Target, the helix-turn-helix type 11 domain-containing protein from Nostocaceae: MTQVNCSTEVRERTEIIISSDMISLYEKQFSRQEVAKELNISVRTLTRYLEFAIGLIPDLSVYVDEFGTLNRRRIDSCHVEYLREVTDLLKNFSKERVISILTRKYSPIEND

Starting antibody Fv, with each chain numbered sequentially: VH: EVQLQQSGPELVKPGASVKMSCKASGYNFTIFMMHWVKQKPGQGLEWIGYIYPLEGYTKYNEKFKGKATLTSDKSSSTAYMELSSLTSEDSAVYYCARFYPKNYWGQGTLVTVSA VL: DIVMTQSPATLSVTPGDRVSLSCRASQSVGSYLHWYRQKSHESPRLLIKYASTLVSGIPSRFSGSGSGSDFTLSINSVEPEDVGVYYCQNSYGSTYTFGSGTKLEIK

In silico complex, binder last:
Amino acid sequence: MTQVNCSTEVRERTEIIISSDMISLYEKQFSRQEVAKELNISVRTLTRYLEFAIGLIPDLSVYVDEFGTLNRRRIDSCHVEYLREVTDLLKNFSKERVISILTRKYSPIEND
Amino acid sequence: EVQLQQSGPELVKPGASVKMSCKASGYNFTIFMMHWVKQKPGQGLEWIGYIYPLEGYTKYNEKFKGKATLTSDKSSSTAYMELSSLTSEDSAVYYCARFYPKNYWGQGTLVTVSA
Amino acid sequence: DIVMTQSPATLSVTPGDRVSLSCRASQSVGSYLHWYRQKSHESPRLLIKYASTLVSGIPSRFSGSGSGSDFTLSINSVEPEDVGVYYCQNSYGSTYTFGSGTKLEIK
């Protein structure tokens, strides 16, 4: 059974007023095909971008198991914007530059 | 279980180079950064830099540019650090560490630079 | 280059004392400040992440506070096992500098 996976920090930043529609939106999960279509990339490209980003963006650690193997978890709605950010950066900058930008922004350290 | 197993102690002469290793097991080595940290005897911790093995990307503390070179081998899940032009100031314990997603440290490699 | 300064350098205490260890950054690091303890002949161990979040498995007598450039690690009731050197670490801007360290001793 998949748990709700937006971090407490993400929820606190993005959810102030509660209604059934707002709760449903923040808890919604999307298939990787749906996310790839939204970002105008292939599913294969989305998988590569997710693998690229998991080590750089701590909230994305829910997409690997305890051994670091990518799981098949559907993408939580609050995480789509991370993948959009990664996609947009990789379209405009080298991988080296993108790693520098993301590590400066997210400064990965131990997550729960 | 995550383990970071570092290579054994090194006794080396001034002016030489040394290359040490950090073998990762129990997790996907390629997608998480590996950090290196120096600790001289009885002194504090100094961050050297990291490597992101998936892309081979490295970032160094400015103090260690030209001194340390970080590499990795994805097929053996091993990170390497080479120290060049050794002096007595390089005598220390060197740790590899994964800070994310959970914090794990190797046991340290003692390097002694002696004539 | 962000310099992390810790005080005091050494703190001698009696079991049961409440202690506070200070860490100052030369510029703001937001909440990207973490605390480690290193016992003699061991690797460092993470205690507090992001200024105030207790790491799973660390006793609740440890707590962290502060933001920006001034941070405090508190131990509510020191136990003999708490001896060691305490380091703060910033991770702001993808640099991972450590503070100078505070040695905690039992009288």

All structures and binding outcomes here are computed predictions, not experimental measurements.

## Mutant 1

Heavy F32T+P101Y+K102Y+N103H made predicted binding much weaker than that of the parent, the starting design. In the parent, heavy F32 in CDR-H1 lay against target I54 and G55, while the three CDR-H3 residues held the target's C-terminal loop at E110 and N111. The mutant could not be placed reliably, and no single mutation could be blamed.

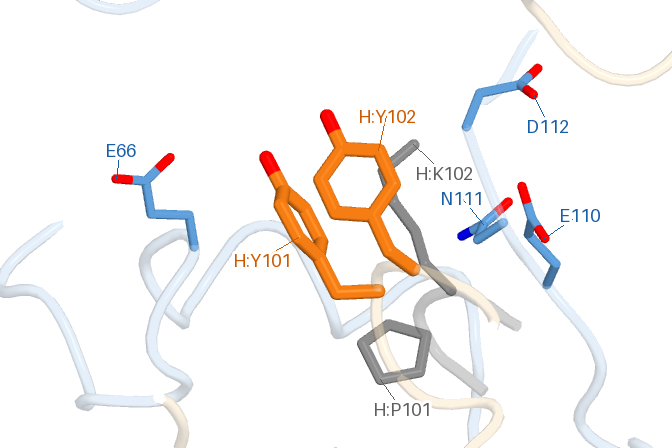
Heavy P101Y+K102Y overlaid on the parent's pose near target E110 and N111, with old side chains gray, new ones orange and target residues blue. Throughout, dashed lines are the polar contacts of just the one model drawn; a bond that most other predictions lack is treated as absent in the text.

## Mutant 2

Heavy E55G, in CDR-H2, was predicted to destabilize the complex greatly and gave no dependable pose. The glutamate had formed a salt bridge with target K95 and rested against target F52 and I99. Glycine offers neither charge nor side-chain packing, which probably explained the loss.

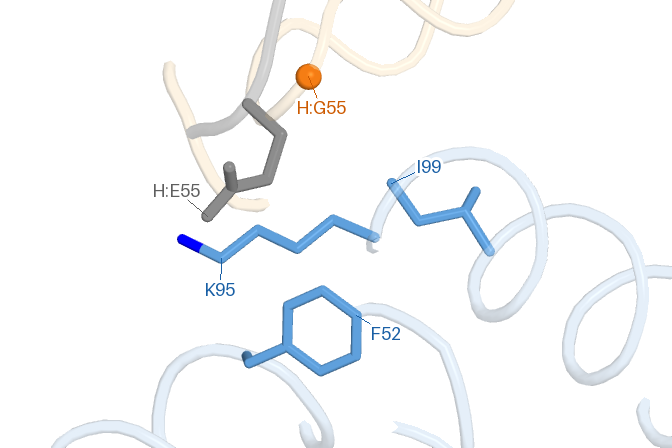
Heavy E55G with target F52, K95 and I99.

## Mutant 3

With heavy Y27L+I31Y+Y57R and light K49H, computed binding fell sharply. Heavy Y57 had covered target E96 and I99, and the framework residue light K49 had met target E110; the two CDR-H1 residues had only grazed the target. The new pose was too uncertain to show which change mattered.

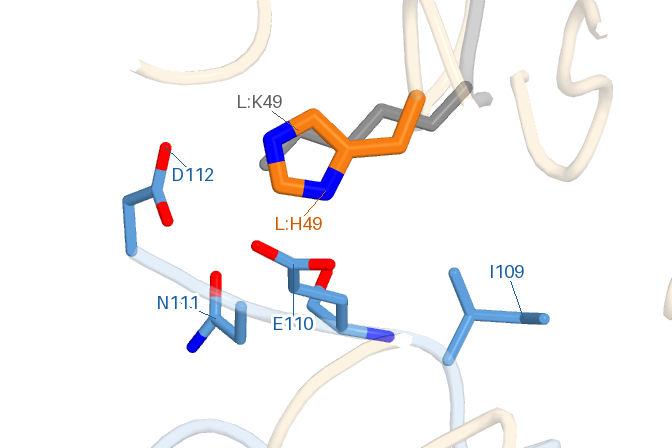
Light K49H with target I109, E110 and N111.

## Mutant 4

Heavy L54I+Y100F and light Y32P+Y50F were predicted to impair binding severely, leaving the pose unresolved. Heavy Y100 in CDR-H3 had nestled among target I54, G55, P58, S61, P108 and I109, hydrogen bonding to the backbone of target I54 and I57. Phenylalanine lacks the hydroxyl for such bonds. Proline likewise could not replace the bond from light Y32 to the target K105 backbone, so either loss may have contributed.

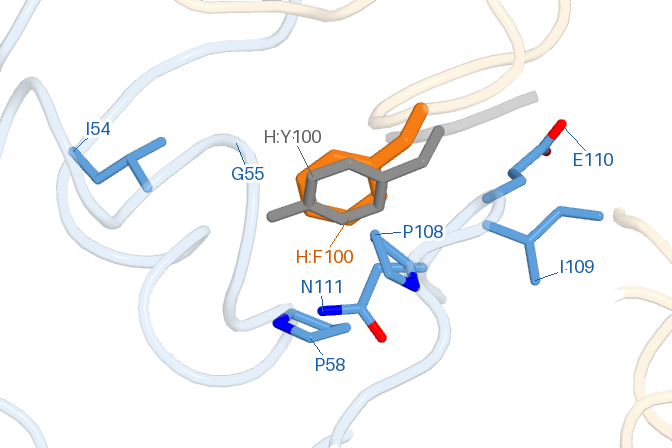
Heavy Y100F with target I54, P58, P108 and I109.

## Mutant 5

For heavy Y57I and light K49G+Y50Q+G93E, predicted binding was weaker. Heavy I57 still reached target E96 and I99, and light E93 gained a salt bridge with target R104. However, light Q50 traded target I109 for N111, and light G49 scarcely reached target E110. The new charge pairing may have been too little to offset lost packing.

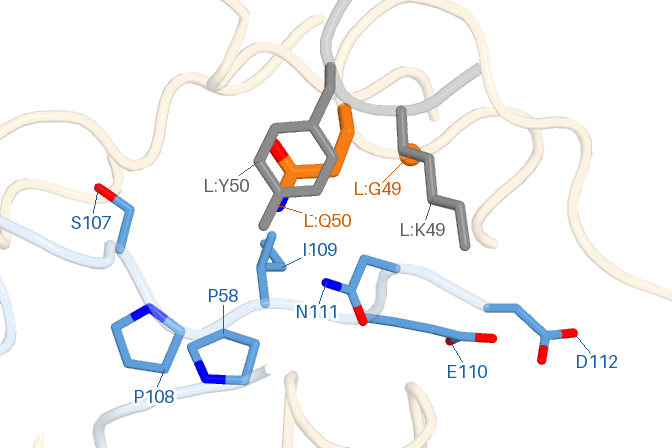
Light Y50Q+K49G with target I109, E110 and N111.

## Mutant 6

Light S94G, in CDR-L3, made predicted binding much stronger, and this mutant became the parent. Serine had hydrogen bonded to target T103 and pressed against T103 and R104, near the end of a helix. Glycine instead bonded through its backbone to target S107. Its small size and flexibility probably let the loop settle more comfortably against the target.

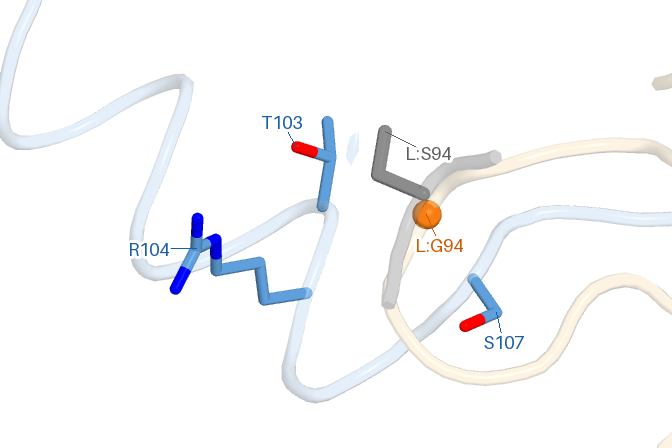
Light S94G with target T103, R104 and S107.

## Mutant 7

Computed binding went down steeply with heavy Y50H+L54I+P101K and light G94N. In CDR-H2, heavy Y50 had bonded to target T103 and heavy L54 had touched target F52; neither replacement kept a stable contact. Heavy K101 reached the backbone of target S61 and V64 but gave up proline's backbone bond to target N111. Light N94 lost the bond to target S107, consistent with a preference for glycine.

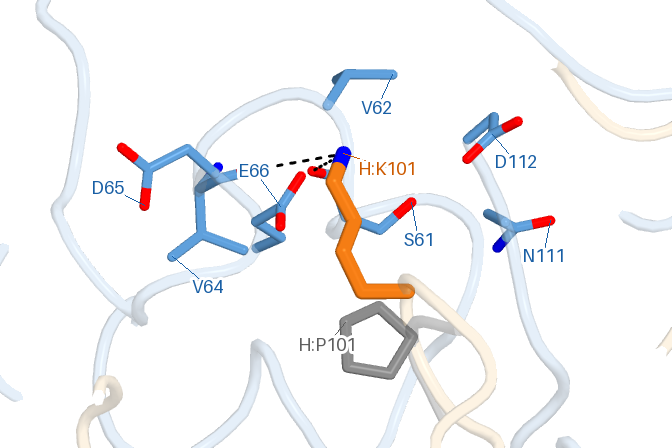
Heavy P101K with target S61, V64, E66 and N111.

## Mutant 8

Heavy Y100P+P101V+N103D and light V55A made predicted binding far weaker, with no reliable pose. Proline removed the extensively packed ring of heavy Y100, and heavy D103 put a negative charge where asparagine had bonded to the acidic target E110. Both were plausible causes, but neither was tested alone.

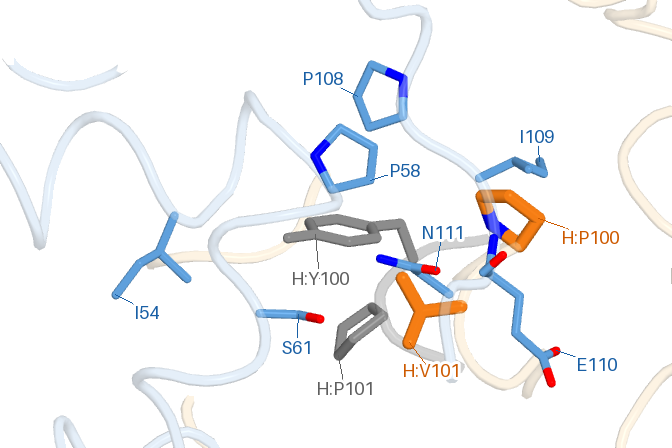
Heavy Y100P+P101V overlaid on the parent's pose near target I54, P58, I109 and N111.

## Mutant 9

Heavy Y57K was predicted to destabilize the complex severely, and its pose was uncertain. Although lysine might have paired with target E96, the tyrosine had also covered the hydrophobic target I99. This helical surface apparently suited a broad ring better than a flexible, charged chain.

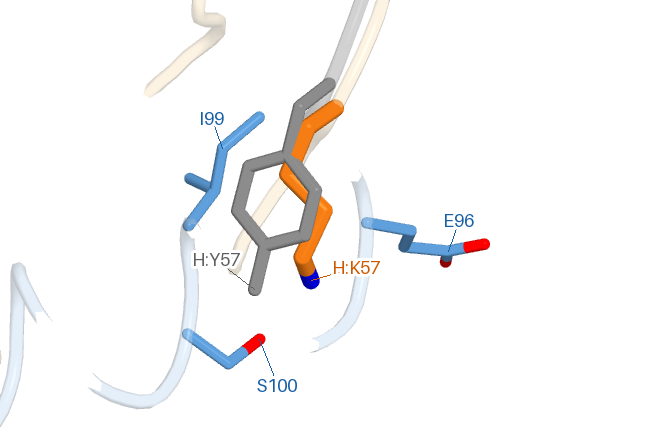
Heavy Y57K with target E96, I99 and S100.

## Mutant 10

Light Y96A, in CDR-L3, lowered computed binding greatly. The tyrosine had bonded to the target P108 backbone and leaned on target I109, whereas alanine made no lasting contact. Heavy M33 also lost target P108, and heavy Y50 lost its bond to target T103. The small side chain probably left a gap beside the target loop.

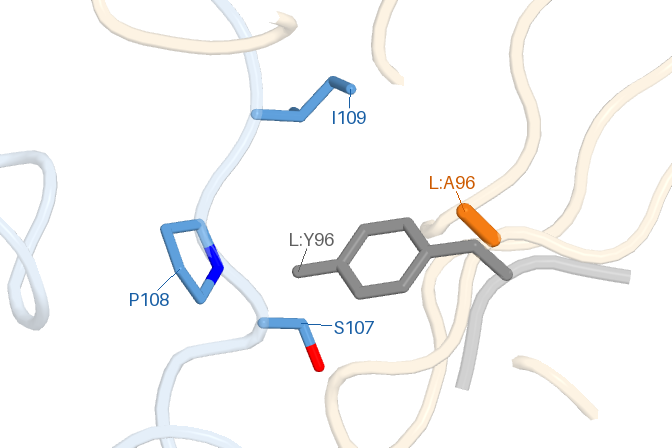
Light Y96A with target S107, P108 and I109.

## Mutant 11

Heavy Y27E+G56D and light Y50F+Y96M were predicted to improve binding, and all four were carried into the new parent. Light F50 in CDR-L2 kept the packing against target I109, and the neighboring light K49 gained a salt bridge with target E110. Heavy E27 only brushed the target, and heavy D56 had no consistent contact.

Light M96 lost the bond to target P108, and the same heavy M33 and Y50 contacts disappeared as with alanine. Those interactions were therefore dispensable here, perhaps because methionine filled space that alanine could not. The contacts did not clearly explain the gain, and no mutation could be credited alone.

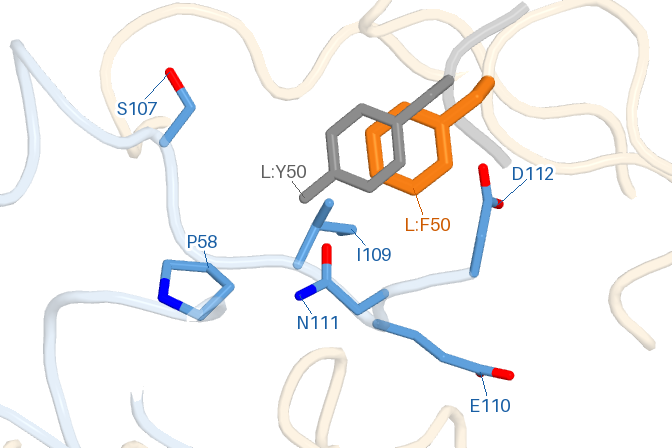
Light Y50F with target S107, I109 and E110.

## Mutant 12

Heavy F32R+F99L and light Y32T+S91Y gave much weaker predicted binding and no trustworthy pose. Heavy F99 and light S91 had both flanked target I109, while heavy F32 met target I54 and light Y32 met target S107. Removing three rings and adding one in place of a small serine may have spoiled the fit.

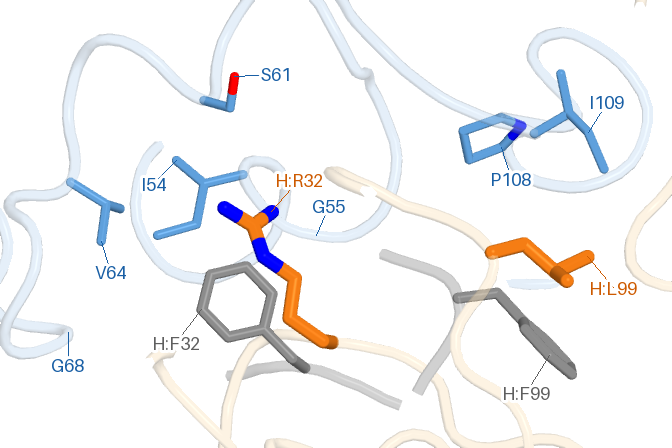
Heavy F32R+F99L with target I54, G55, P108 and I109.

## Mutant 13

Heavy Y57H reduced computed binding. Histidine still lay against target E96 and I99, and light S91 and M96 even gained contacts with the target loop. The contacts did not account for the decline, though a smaller, more polar ring may have covered target I99 less well.

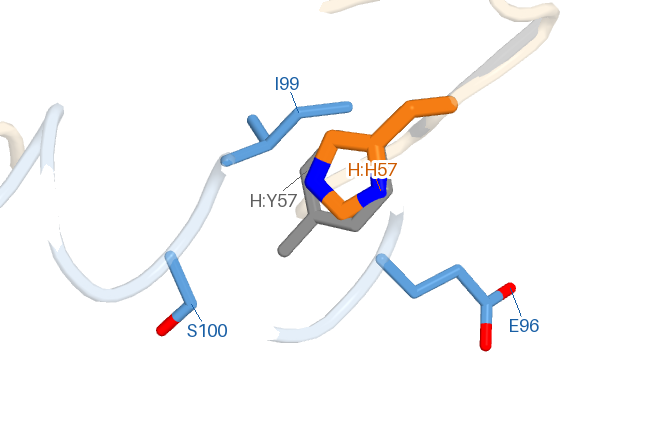
Heavy Y57H with target E96, I99 and S100.

## Mutant 14

Heavy Y57F was predicted to impair binding. Packing against target E96 and I99 persisted, so a ring alone appeared insufficient. The result implicated tyrosine's hydroxyl, although no hydrogen bond from it to the target had been seen.

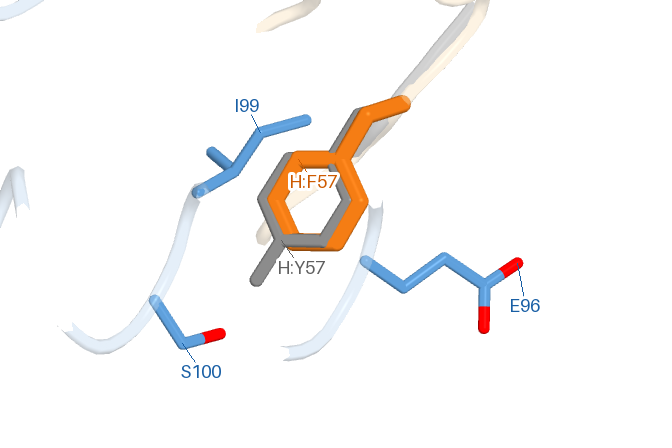
Heavy Y57F with target E96, I99 and S100.

## Mutant 15

With heavy N28S+L54N+F99Y and light G94A, predicted binding was far weaker and the pose indeterminate. Heavy N28 in CDR-H1 had bonded to the backbone of target F67 and G68, and light G94 to that of target T103. Heavy L54 and F99 had packed against target F52 and I109, respectively. Added polarity at these hydrophobic contacts or crowding at light 94 could have been responsible.

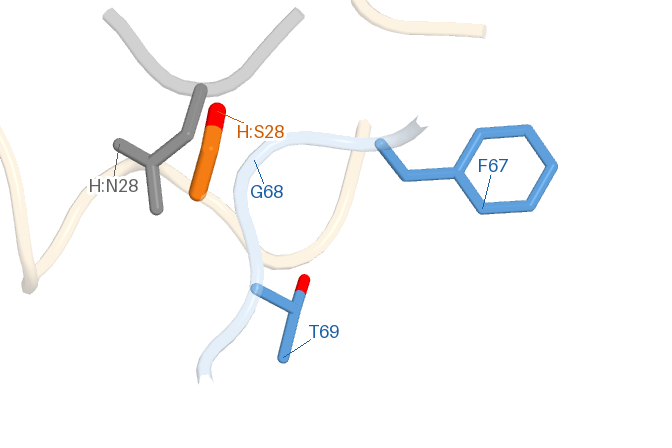
Heavy N28S with target F67, G68 and T69.

## Mutant 16

Heavy E27I left computed binding essentially unchanged, and the parent was retained. Glutamate had skimmed target E66 and F67, and isoleucine just reached target F67 and G68. This peripheral position seemed indifferent to charge, suggesting that the glutamate had contributed little to mutant 11.

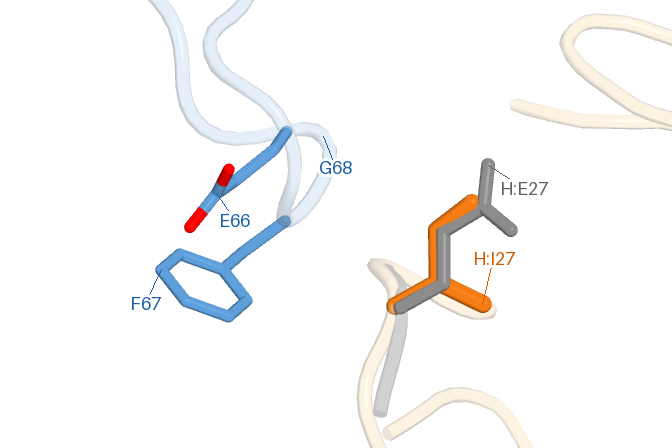
Heavy E27I with target E66, F67 and G68.

## Design and target preferences

The best design was mutant 11, carrying heavy Y27E+G56D and light Y50F+S94G+Y96M: VH: EVQLQQSGPELVKPGASVKMSCKASGENFTIFMMHWVKQKPGQGLEWIGYIYPLEDYTKYNEKFKGKATLTSDKSSSTAYMELSSLTSEDSAVYYCARFYPKNYWGQGTLVTVSA VL: DIVMTQSPATLSVTPGDRVSLSCRASQSVGSYLHWYRQKSHESPRLLIKFASTLVSGIPSRFSGSGSGSDFTLSINSVEPEDVGVYYCQNSYGGTMTFGSGTKLEIK

Its predicted binding was much stronger than that of the starting design, and its modelled interface was confident.

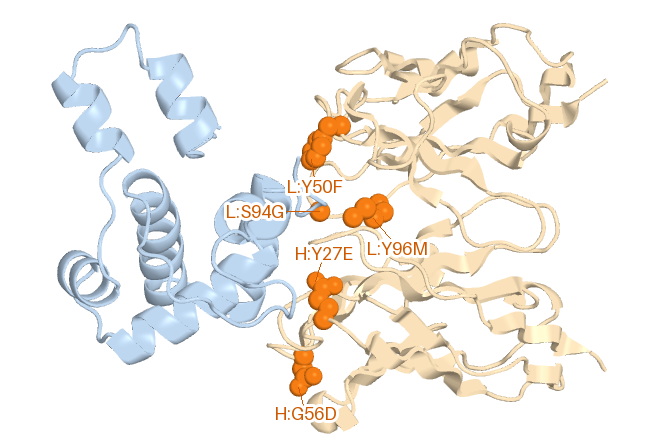
The final complex, with the target pale blue, the binder pale orange and side chains that differ from the start as orange spheres.

On the target's helices, the predictions favored an acidic side chain at heavy 55 opposite target K95, and specifically tyrosine at heavy 57 over target E96 and I99. Beside target T103 and S107 they favored glycine at light 94, and beside target P108 and I109 a large residue, tyrosine or methionine, at light 96.

The favored design also wedged heavy Y100 between target I54 and the C-terminal loop, and set heavy Y52 against target F52, L56 and I99. It surrounded target I109 with the rings of heavy F99, light H34 and light F50, paired light K49 with target E110, and bonded heavy N28 to the target F67 and G68 backbone. These roles rested on modelled contacts and combined mutations rather than isolated tests.

The predictions argued against stripping the side chain from heavy 55 or light 96, replacing heavy Y57, especially with a basic residue, and, less directly, adding a side chain at light 94 or remodelling CDR-H3. Heavy 27 accepted either a charged or a hydrophobic residue.